# Substitutions in a minibinder against a Copia-like N-terminal domain protein

The target is a retrotransposon Copia-like N-terminal domain-containing protein from rosids, possibly a single domain of it.

Target sequence: MAPDNDAKPVDREKSSSTTDRDAYDSTDPYCIHHSDHPGMILASMPLTGDNYSTWSREVRISLSVKNKTGFIDGSIVKPSLTKKPIEYQRWQRCNDMILSWILNSLDPDLANSVIYAETAHEVWTDLKERFS

Starting binder, 69 residues: SLRRKLERIIERNKWFLEYLDEDEAEQKAYYARKGLSESPEYKAYREQIKKTRKLAQSQLSEAQRKLAQ

Folding the sequences together gives this model.
């Protein structure tokens, strides 16, 4: 929505800098809510191996609320850098953010074992293969 | 290659630091407008961002060190 909106929801916009809702388009998987930051943790306990079933469910639910599950299930594909450079940058920022959230939700030794992965999908697939 | 992977970690964490700077400025302004700069909620946010920044700086520094080897 380019034009600010026909209405004058000034009150809502003034509250938006710390709330989840004002500029967030939940239908756009590349939209990063401004309350989201790289240090977020998506599960109640770090993944240690024995808790994969619970851990993976919590992470999927957390990402579903944020409309980001496509980054871990492969349905959101990395766009062409040369043909769609703006979309590629938006994809990369979301991927980096989600990768950080997943890494923060792992036991430290496990996180170190996947630290060089470049995509959230790659990490998710690796963890599923190891522990599911 | 290891070089390319290290460069990605560096780029990612540089962006995280920029993102955190922008978010912190926005949140500081919001809490100031509401008169809540001393609220427990803002203090908790500040503490979380401090930890997140330290992690990003550490990962950036470590990747830069490895790339220089």
């Amino acid at each position: 929505m380019a034009p600010d909106n026909d209405a004058k929801p000034v009150d809502r916009e003034k509250s938006s800098s710390t709330t989840d809702r004002d500029a967030y388009d939940s239908t756009d998987p590349y939209c990063i809510h401004h309350s989201d930051h790289p240090g977020m943790i998506l599960a109640s306990m770090p993944l240690t191996g024995d808790n994969y079933s619970t851990w993976s469910r919590e992470v999927r639910i957390s990402l579903s609320v944020k409309n980001k599950t496509g980054f871990i299930d492969g349905s959101i594909v990395k766009p062409s850098l040369t043909k769609k450079p703006i979309e590629y940058q938006r994809w990369q920022r979301c991927n980096d953010m989600i990768l950080s959230w997943i890494l923060n939700s792992l036991d430290p030794d496990l996180a170190n074992s996947v630290i060089y992965a470049e995509t959230a999908h790659e990490v998710w697939t690796d963890l599923k293969e190891r522990f599911s | 290659s290891l070089r390319r992977k290290l460069e990605r970690i560096i780029e990612r964490n540089k962006w995280f630091l920029e993102y955190l700077d922008e978010d912190e400025a926005e949140q500081k302004a919001y809490y100031a407008r509401k008169g809540l700069s001393e609220s427990p909620e803002y203090k908790a946010y500040r503490e979380q961002i401090k930890k997140t920044r330290k992690l990003a700086q550490s990962q950036l520094s470590e990747a830069q060190r490895k790339l220089a080897q």

The site joins a target helix carrying Gln92, Asp96 and Met97 with two loops, one around His37 and Pro38, the other around Tyr116. The binder's first helix spans all three, and its second adds contacts at the loops. Nothing here is assayed: all structures and effects on binding are computed predictions.

Each variant is built on and compared with the parent sequence, meaning the best design so far.

## 1. Gln59→Glu

Binder Gln59, in helix 2, grazes target Ile115. The predicted call: far worse. The variant cannot be placed reliably on the target, perhaps because a carboxylate is costly to desolvate beside a hydrophobic side chain. Gln59 stays.

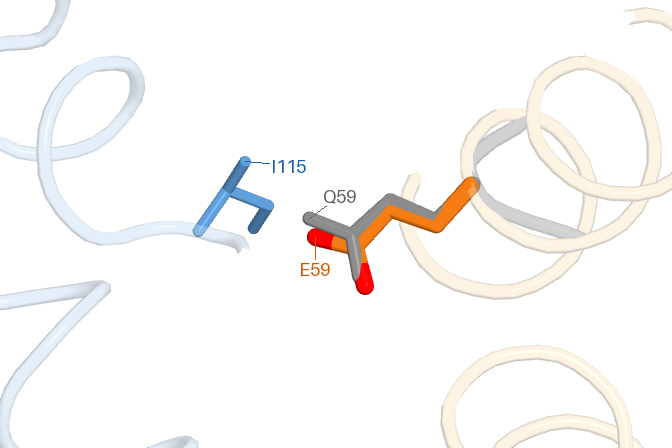
Gln59→Glu near target Ile115, overlaid on the parent's pose, with the old side chain gray, the new one orange and target residues blue. Here and below, any dashes link polar atoms that lie close in one sampled model; some don't hold up in repeat predictions, and the text doesn't count them.

## 2. Gln27→Tyr

Binder Gln27, in helix 1, brushes target His34. Against the parent sequence, the variant wins on predicted affinity. The pose shifts, and Tyr27 lightly meets target His34 and Ser35. The ring may cover this loop better, though such faint contacts explain little. Tyr27 is carried forward.

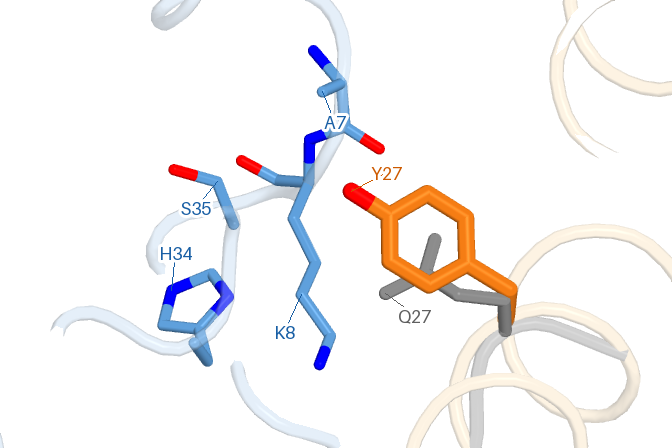
Gln27→Tyr near target His34 and Ser35, with the old binder overlaid on the new pose.

## 3. Arg4→Gln

Early in helix 1, binder Arg4 forms a salt bridge with target Glu118. With glutamine there, modelled association is on par with the parent sequence. Gln4 finds no lasting partner, the pose moves, and binder Asp23 and Glu26 lose their salt bridges to target Arg21. These pairs seem to add little, as is common where water competes for the charges. The parent stands.

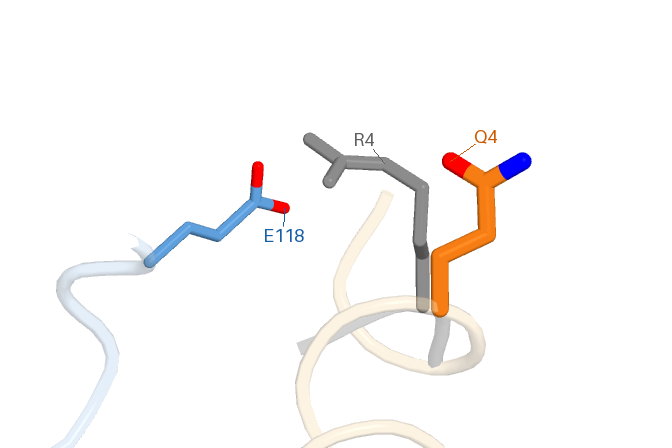
Arg4→Gln beside target Glu118.

## 4. Tyr19→His and Tyr27→Ala

In helix 1, binder Tyr19 hydrogen-bonds to the backbone of target Asp36 and rests against Asp36, His37, Pro38 and Met97. Binder Tyr27 skims target His34 and Ser35. The variant's predicted affinity falls sharply.

In a shifted pose, His19 keeps the hydrogen bond but not the packing, and Ala27 makes no stable contact. Lost aromatic surface is a plausible cause, but the two substitutions cannot be separated. Both are dropped.

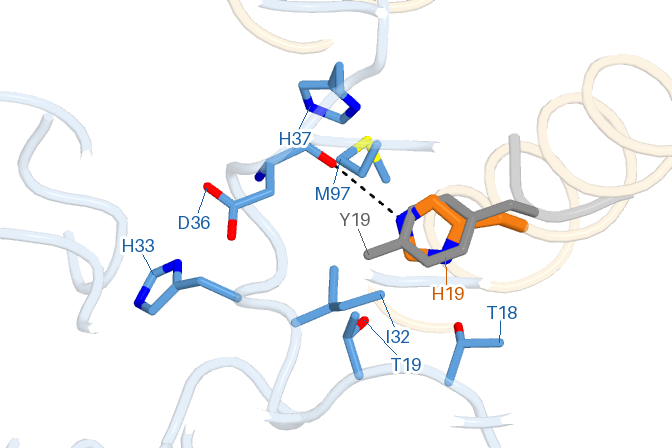
Tyr19→His among target Ile32, Asp36, His37 and Met97.

## 5. Arg4→Lys

Lysine preserves the positive charge with which binder Arg4 pairs with target Glu118. The predicted call: no real difference. Lys4 does not hold the salt bridge, and the binder's bridges to target Arg21 also lapse, again suggesting that they are dispensable. Arg4 remains.

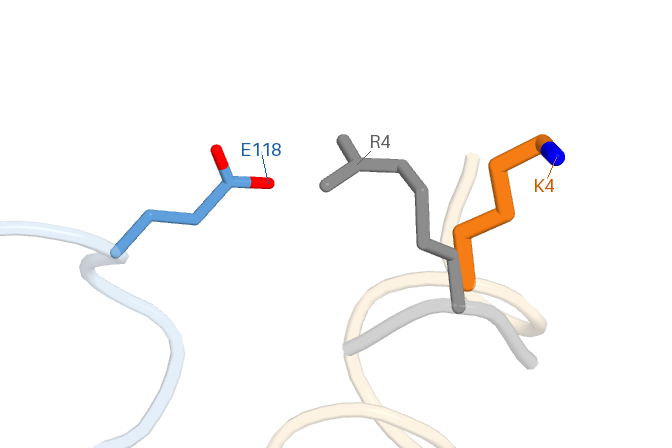
Arg4→Lys beside target Glu118.

## 6. Lys5→Met

Binder Lys5, in helix 1, lies against target Tyr116. Against the parent sequence, the variant loses heavily on computed affinity. No dependable pose emerges. Methionine offers a similarly long chain without the charge, so the amine may matter, possibly through nearby target Glu118. Lys5 is retained.

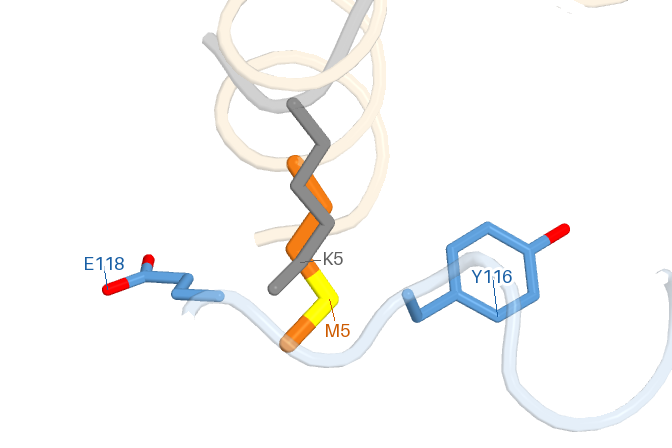
Lys5→Met near target Tyr116 and Glu118.

## 7. Gln48→Ala

From helix 2, binder Gln48 leans on target His37 and hydrogen-bonds to it. For the binder carrying alanine, predicted association is strongly disfavored. Its placement is uncertain. A methyl group has neither the amide's reach nor its hydrogen bonding, so helix 2 probably loses an anchor on this loop. The parent is unchanged.

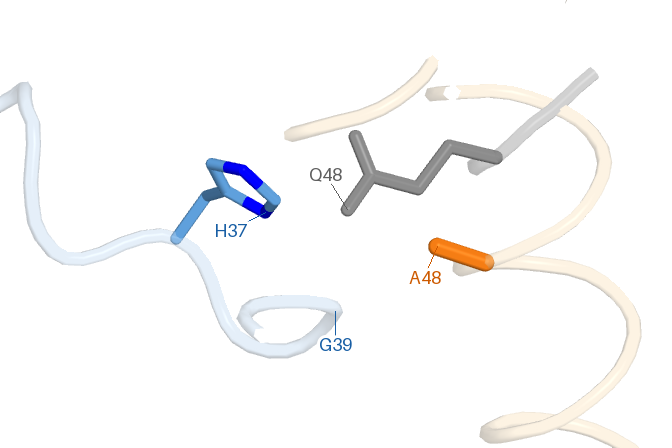
Gln48→Ala near target His37 and Gly39.

## 8. Glu11→Gly

Binder Glu11, within helix 1, has only glancing contact with target Gln92. The variant's expected affinity drops steeply. Gly11 has no steady partner, and as the pose shifts, binder Leu2, Arg4 and Arg8 lose contacts with target Tyr116, Glu118 and Gln92, respectively, although some packing appears elsewhere. Glycine's flexibility may loosen the helix that presents those side chains. Glu11 stays.

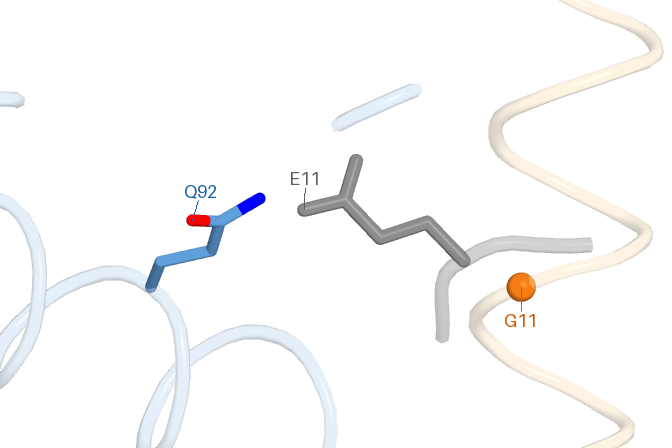
Glu11→Gly beside target Gln92.

## 9. Arg4→Asn

A short, neutral amide replaces binder Arg4, the partner of target Glu118. The predicted call: about the same. Asn4 makes no persistent contact, so, like glutamine and lysine, it gives up the salt bridge at no apparent cost. It is not adopted.

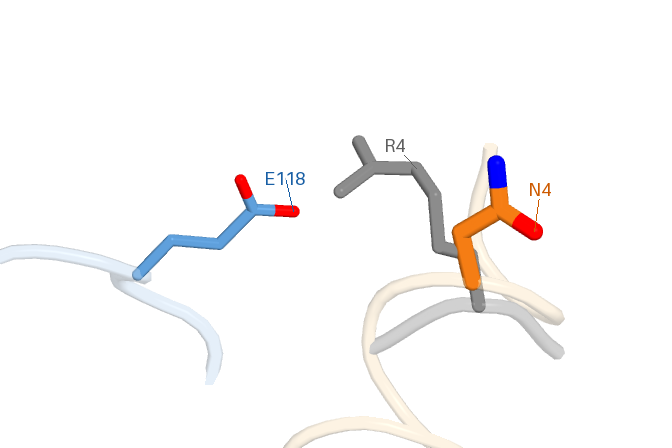
Arg4→Asn beside target Glu118.

## 10. Arg33→Leu

Binder Arg33, late in helix 1, has no stable contact with the target. Against the parent sequence, the variant roughly ties on predicted affinity. Leu33 is equally unengaged, which probably explains the tolerance, and the bridges to target Arg21 again disappear. The parent stands.

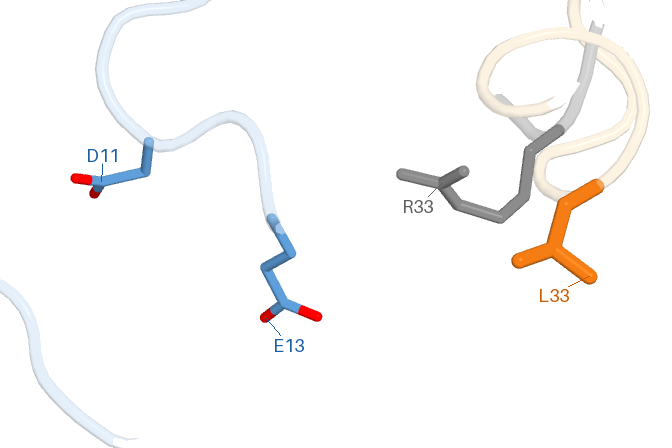
Arg33→Leu with target Asp11 and Glu13.

## 11. Arg8→Lys

Binder Arg8, in helix 1, lies along target Gln92 and forms a salt bridge with Asp96. With lysine, modelled association is heavily disfavored. No trustworthy pose results. Since the charge is conserved, the site likely depends on arginine's longer reach or its flat guanidinium, which can engage both carboxylate oxygens. Arg8 is kept.

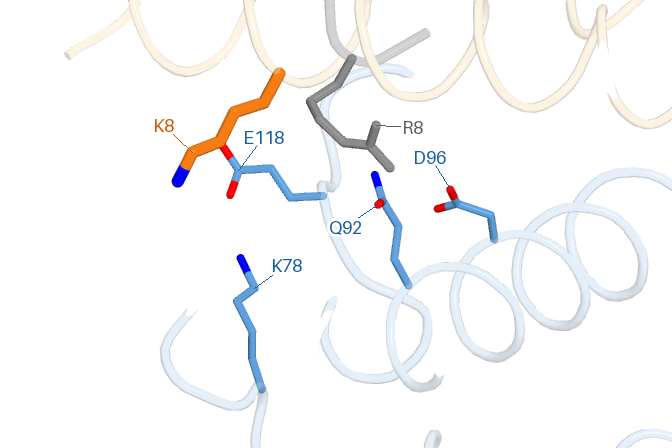
Arg8→Lys near target Gln92 and Asp96.

## 12. Ile9→Leu and Arg12→Lys

In helix 1, binder Ile9 contacts target Tyr116, and binder Arg12 rests on target Asp96. The variant's predicted affinity decreases greatly. Its pose is unresolved. Hydrophobicity and charge are both preserved, which points to side-chain shape, although either substitution could be responsible. Neither is kept.

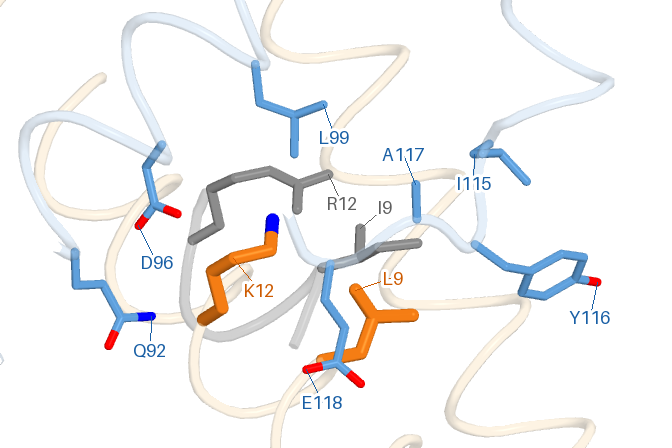
Ile9→Leu and Arg12→Lys near target Asp96, Leu99, Ile115 and Tyr116.

## 13. Ala29→Leu

Binder Ala29, in helix 1, sits clear of the target. The predicted call: essentially no difference. The pose shifts and binder Asp23 releases target Arg21, but Leu29 still finds no partner, apparently being too distant for added bulk to count. Ala29 remains.

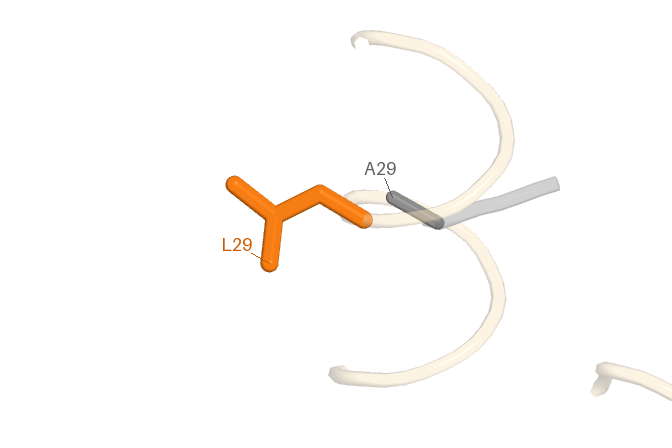
Ala29→Leu, with no target residue close enough to draw.

## 14. Ile9→Ala

This substitution trims binder Ile9, which sits against target Tyr116, to a methyl group. Against the parent sequence, the variant loses by a wide margin on predicted affinity. Ala9 merely brushes target Ile115. The displaced binder picks up other contacts, but its Trp15 and Phe16 both leave target Met97. Isoleucine's bulk may therefore help seat the whole helix. Ile9 stays.

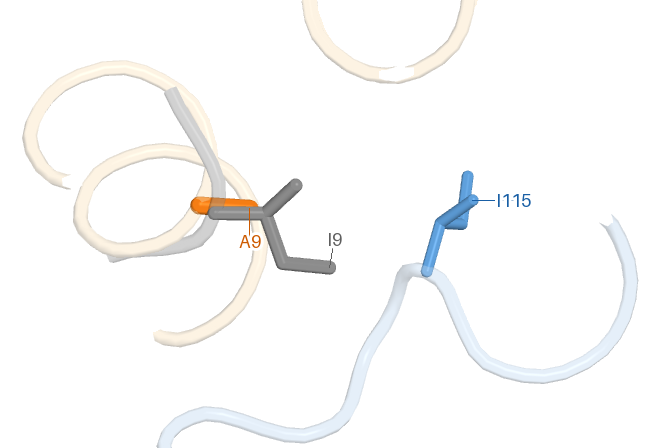
Ile9→Ala near target Ile115, with the old binder overlaid on the new pose.

## 15. Ile9→Val and Tyr27→Phe

Binder Ile9 meets target Tyr116, while binder Tyr27 grazes target His34 and Ser35. For the binder carrying both substitutions, predicted association is disfavored relative to the parent sequence.

Val9 still reaches Tyr116, and Phe27 settles against the target's Arg12, but the pose shifts and binder Leu2 loses Tyr116. Valine may preserve part of isoleucine's role, though its effect is confounded with the missing hydroxyl at position 27. Both are discarded.

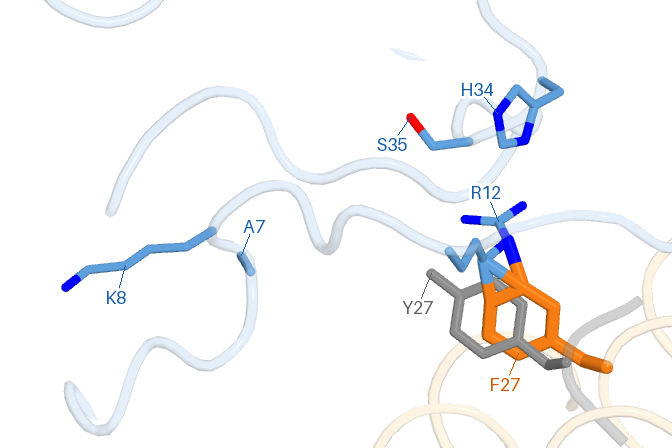
Tyr27→Phe near target Arg12, His34 and Ser35.

## 16. Arg12→Gln

Binder Arg12, lying against target Asp96, becomes shorter and neutral. The variant's computed affinity falls a long way. The binder adopts a different pose, with Gln12 against target Pro38 and Ser100 and hydrogen-bonded to Asn104. Arginine beside the acidic Asp96 may help set the binder's orientation, a role these new contacts do not seem to replace. Arg12 is retained.

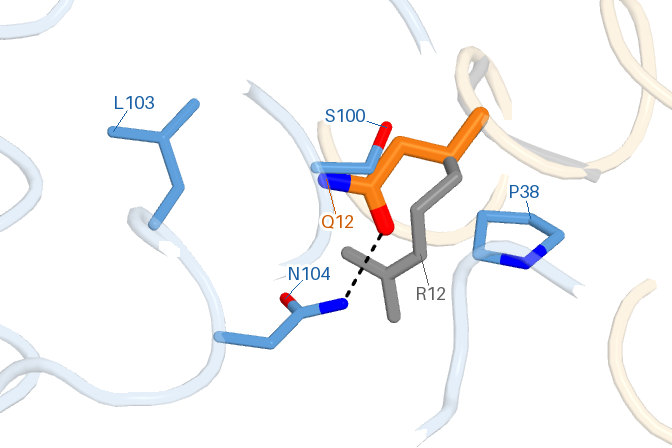
Arg12→Gln near target Pro38, Ser100 and Asn104, with the old binder overlaid on the new pose.

## 17. Tyr19→Ala and Tyr30→Met

Binder Tyr19 covers target Asp36 through Pro38 and Met97, while Tyr30, further along helix 1, contacts target Pro9. The predicted call: far worse.

Ala19 scarcely reaches Pro38, Met30 has no steady partner, and in the shifted pose binder Phe16 loses target Asp96 and Met97. Together with variant 4, this suggests that the Tyr19 ring matters, though neither variant changes it alone. The parent stands.

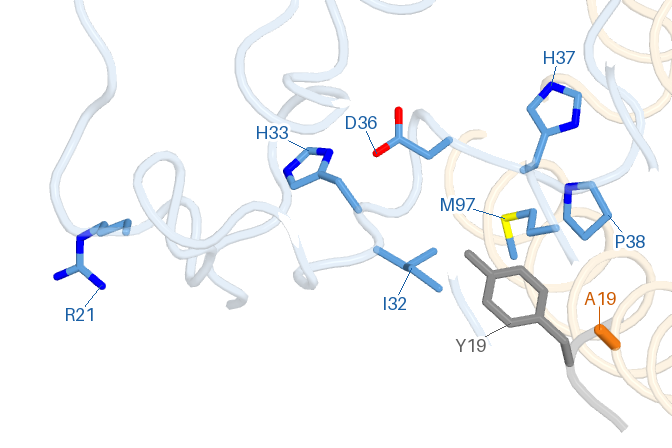
Tyr19→Ala among target Asp36, His37, Pro38 and Met97.

## 18. Phe16→Tyr and Tyr30→Phe

Binder Phe16, midway along helix 1, nestles among target Pro38, Asp96, Met97 and Ser100. Binder Tyr30 touches target Pro9. Against the parent sequence, the variant wins by a wide margin on predicted affinity.

Tyr16 gives up Met97, keeps the other contacts and hydrogen-bonds to the Asp96 backbone, while Phe30 stays on Pro9. As the pose shifts, binder Ile9 reaches target Ile115, and binder Arg12 gains target Leu99 and a hydrogen bond to the Ile115 backbone. A packed ring whose hydroxyl finds a partner is a plausible explanation, but position 30 may contribute too. Both substitutions are carried forward.

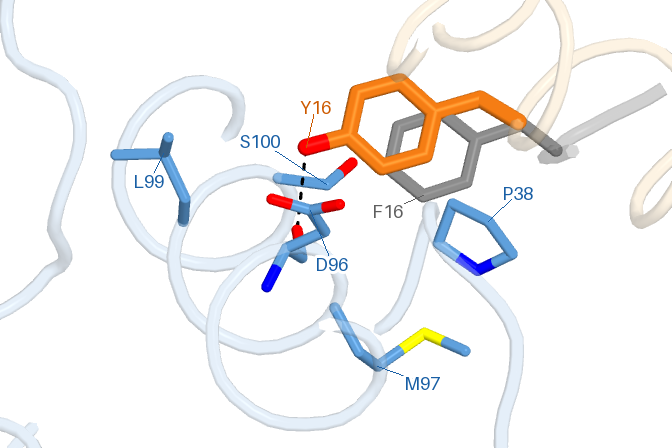
Phe16→Tyr among target Pro38, Asp96, Met97 and Ser100.

## 19. Glu62→Phe

Binder Glu62, in helix 2, makes no lasting target contact. For the binder carrying phenylalanine, predicted association is favored over the parent sequence.

Phe62 lies against target Ile115 and Tyr116. Binder Gln59 gains a hydrogen bond to target Asn112, while binder Arg12 and Lys66 lose theirs to the target's Ala117 backbone and Tyr116, respectively. Covering the hydrophobic patch probably outweighs these losses. Phe62 is kept.

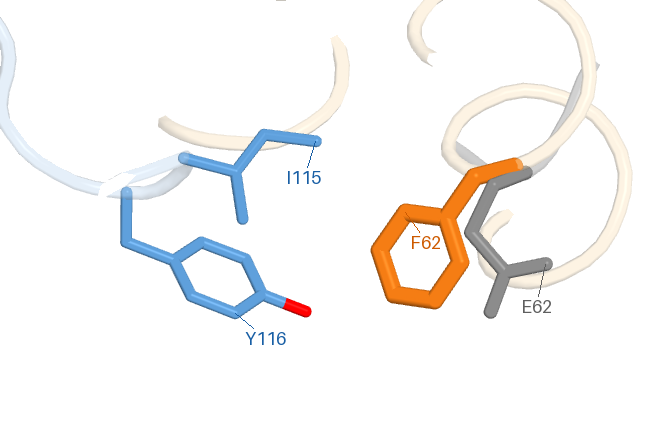
Glu62→Phe beside target Ile115 and Tyr116.

## The best design and what the target favors

Variant 19 is the best overall, combining Phe16→Tyr, Gln27→Tyr, Tyr30→Phe and Glu62→Phe. It is predicted to bind far better than the starting design, and its interface is modelled with confidence.

Final sequence: SLRRKLERIIERNKWYLEYLDEDEAEYKAFYARKGLSESPEYKAYREQIKKTRKLAQSQLSFAQRKLAQ

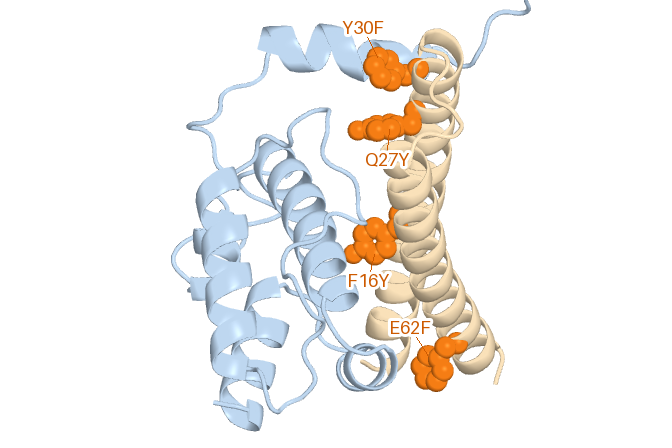
The final complex, with the target pale blue, the binder pale orange and the side chains that differ from the start as orange spheres.

At the target's helix, the predictions favor arginines at binder positions 8 and 12 beside Asp96. An aromatic row follows, with binder Trp15, Tyr16 and Tyr19 spanning that helix and the Pro38 loop, and both tyrosines hydrogen-bonding to target backbone. The support for Tyr16 comes jointly with Phe30, and Trp15 is never varied.

Around target Ile115 and Tyr116, they favor hydrophobic cover from binder Leu2, Leu6, Ile9 and Phe62, with lysine preferred to methionine at position 5. Helix 2 does best with its neutral amides intact: Gln48 by the target's Gly39 loop and Gln59 by target Asn112. Tyrosine is preferred to glutamine at binder position 27, for less clear reasons, while positions 4, 29 and 33 tolerate the substitutions tried.

The predictions disfavor glycine at binder position 11, a negative charge at 59, and shrinking the side chains that fill the central interface. Even a conservative swap, such as lysine for Arg8, can carry a large predicted cost.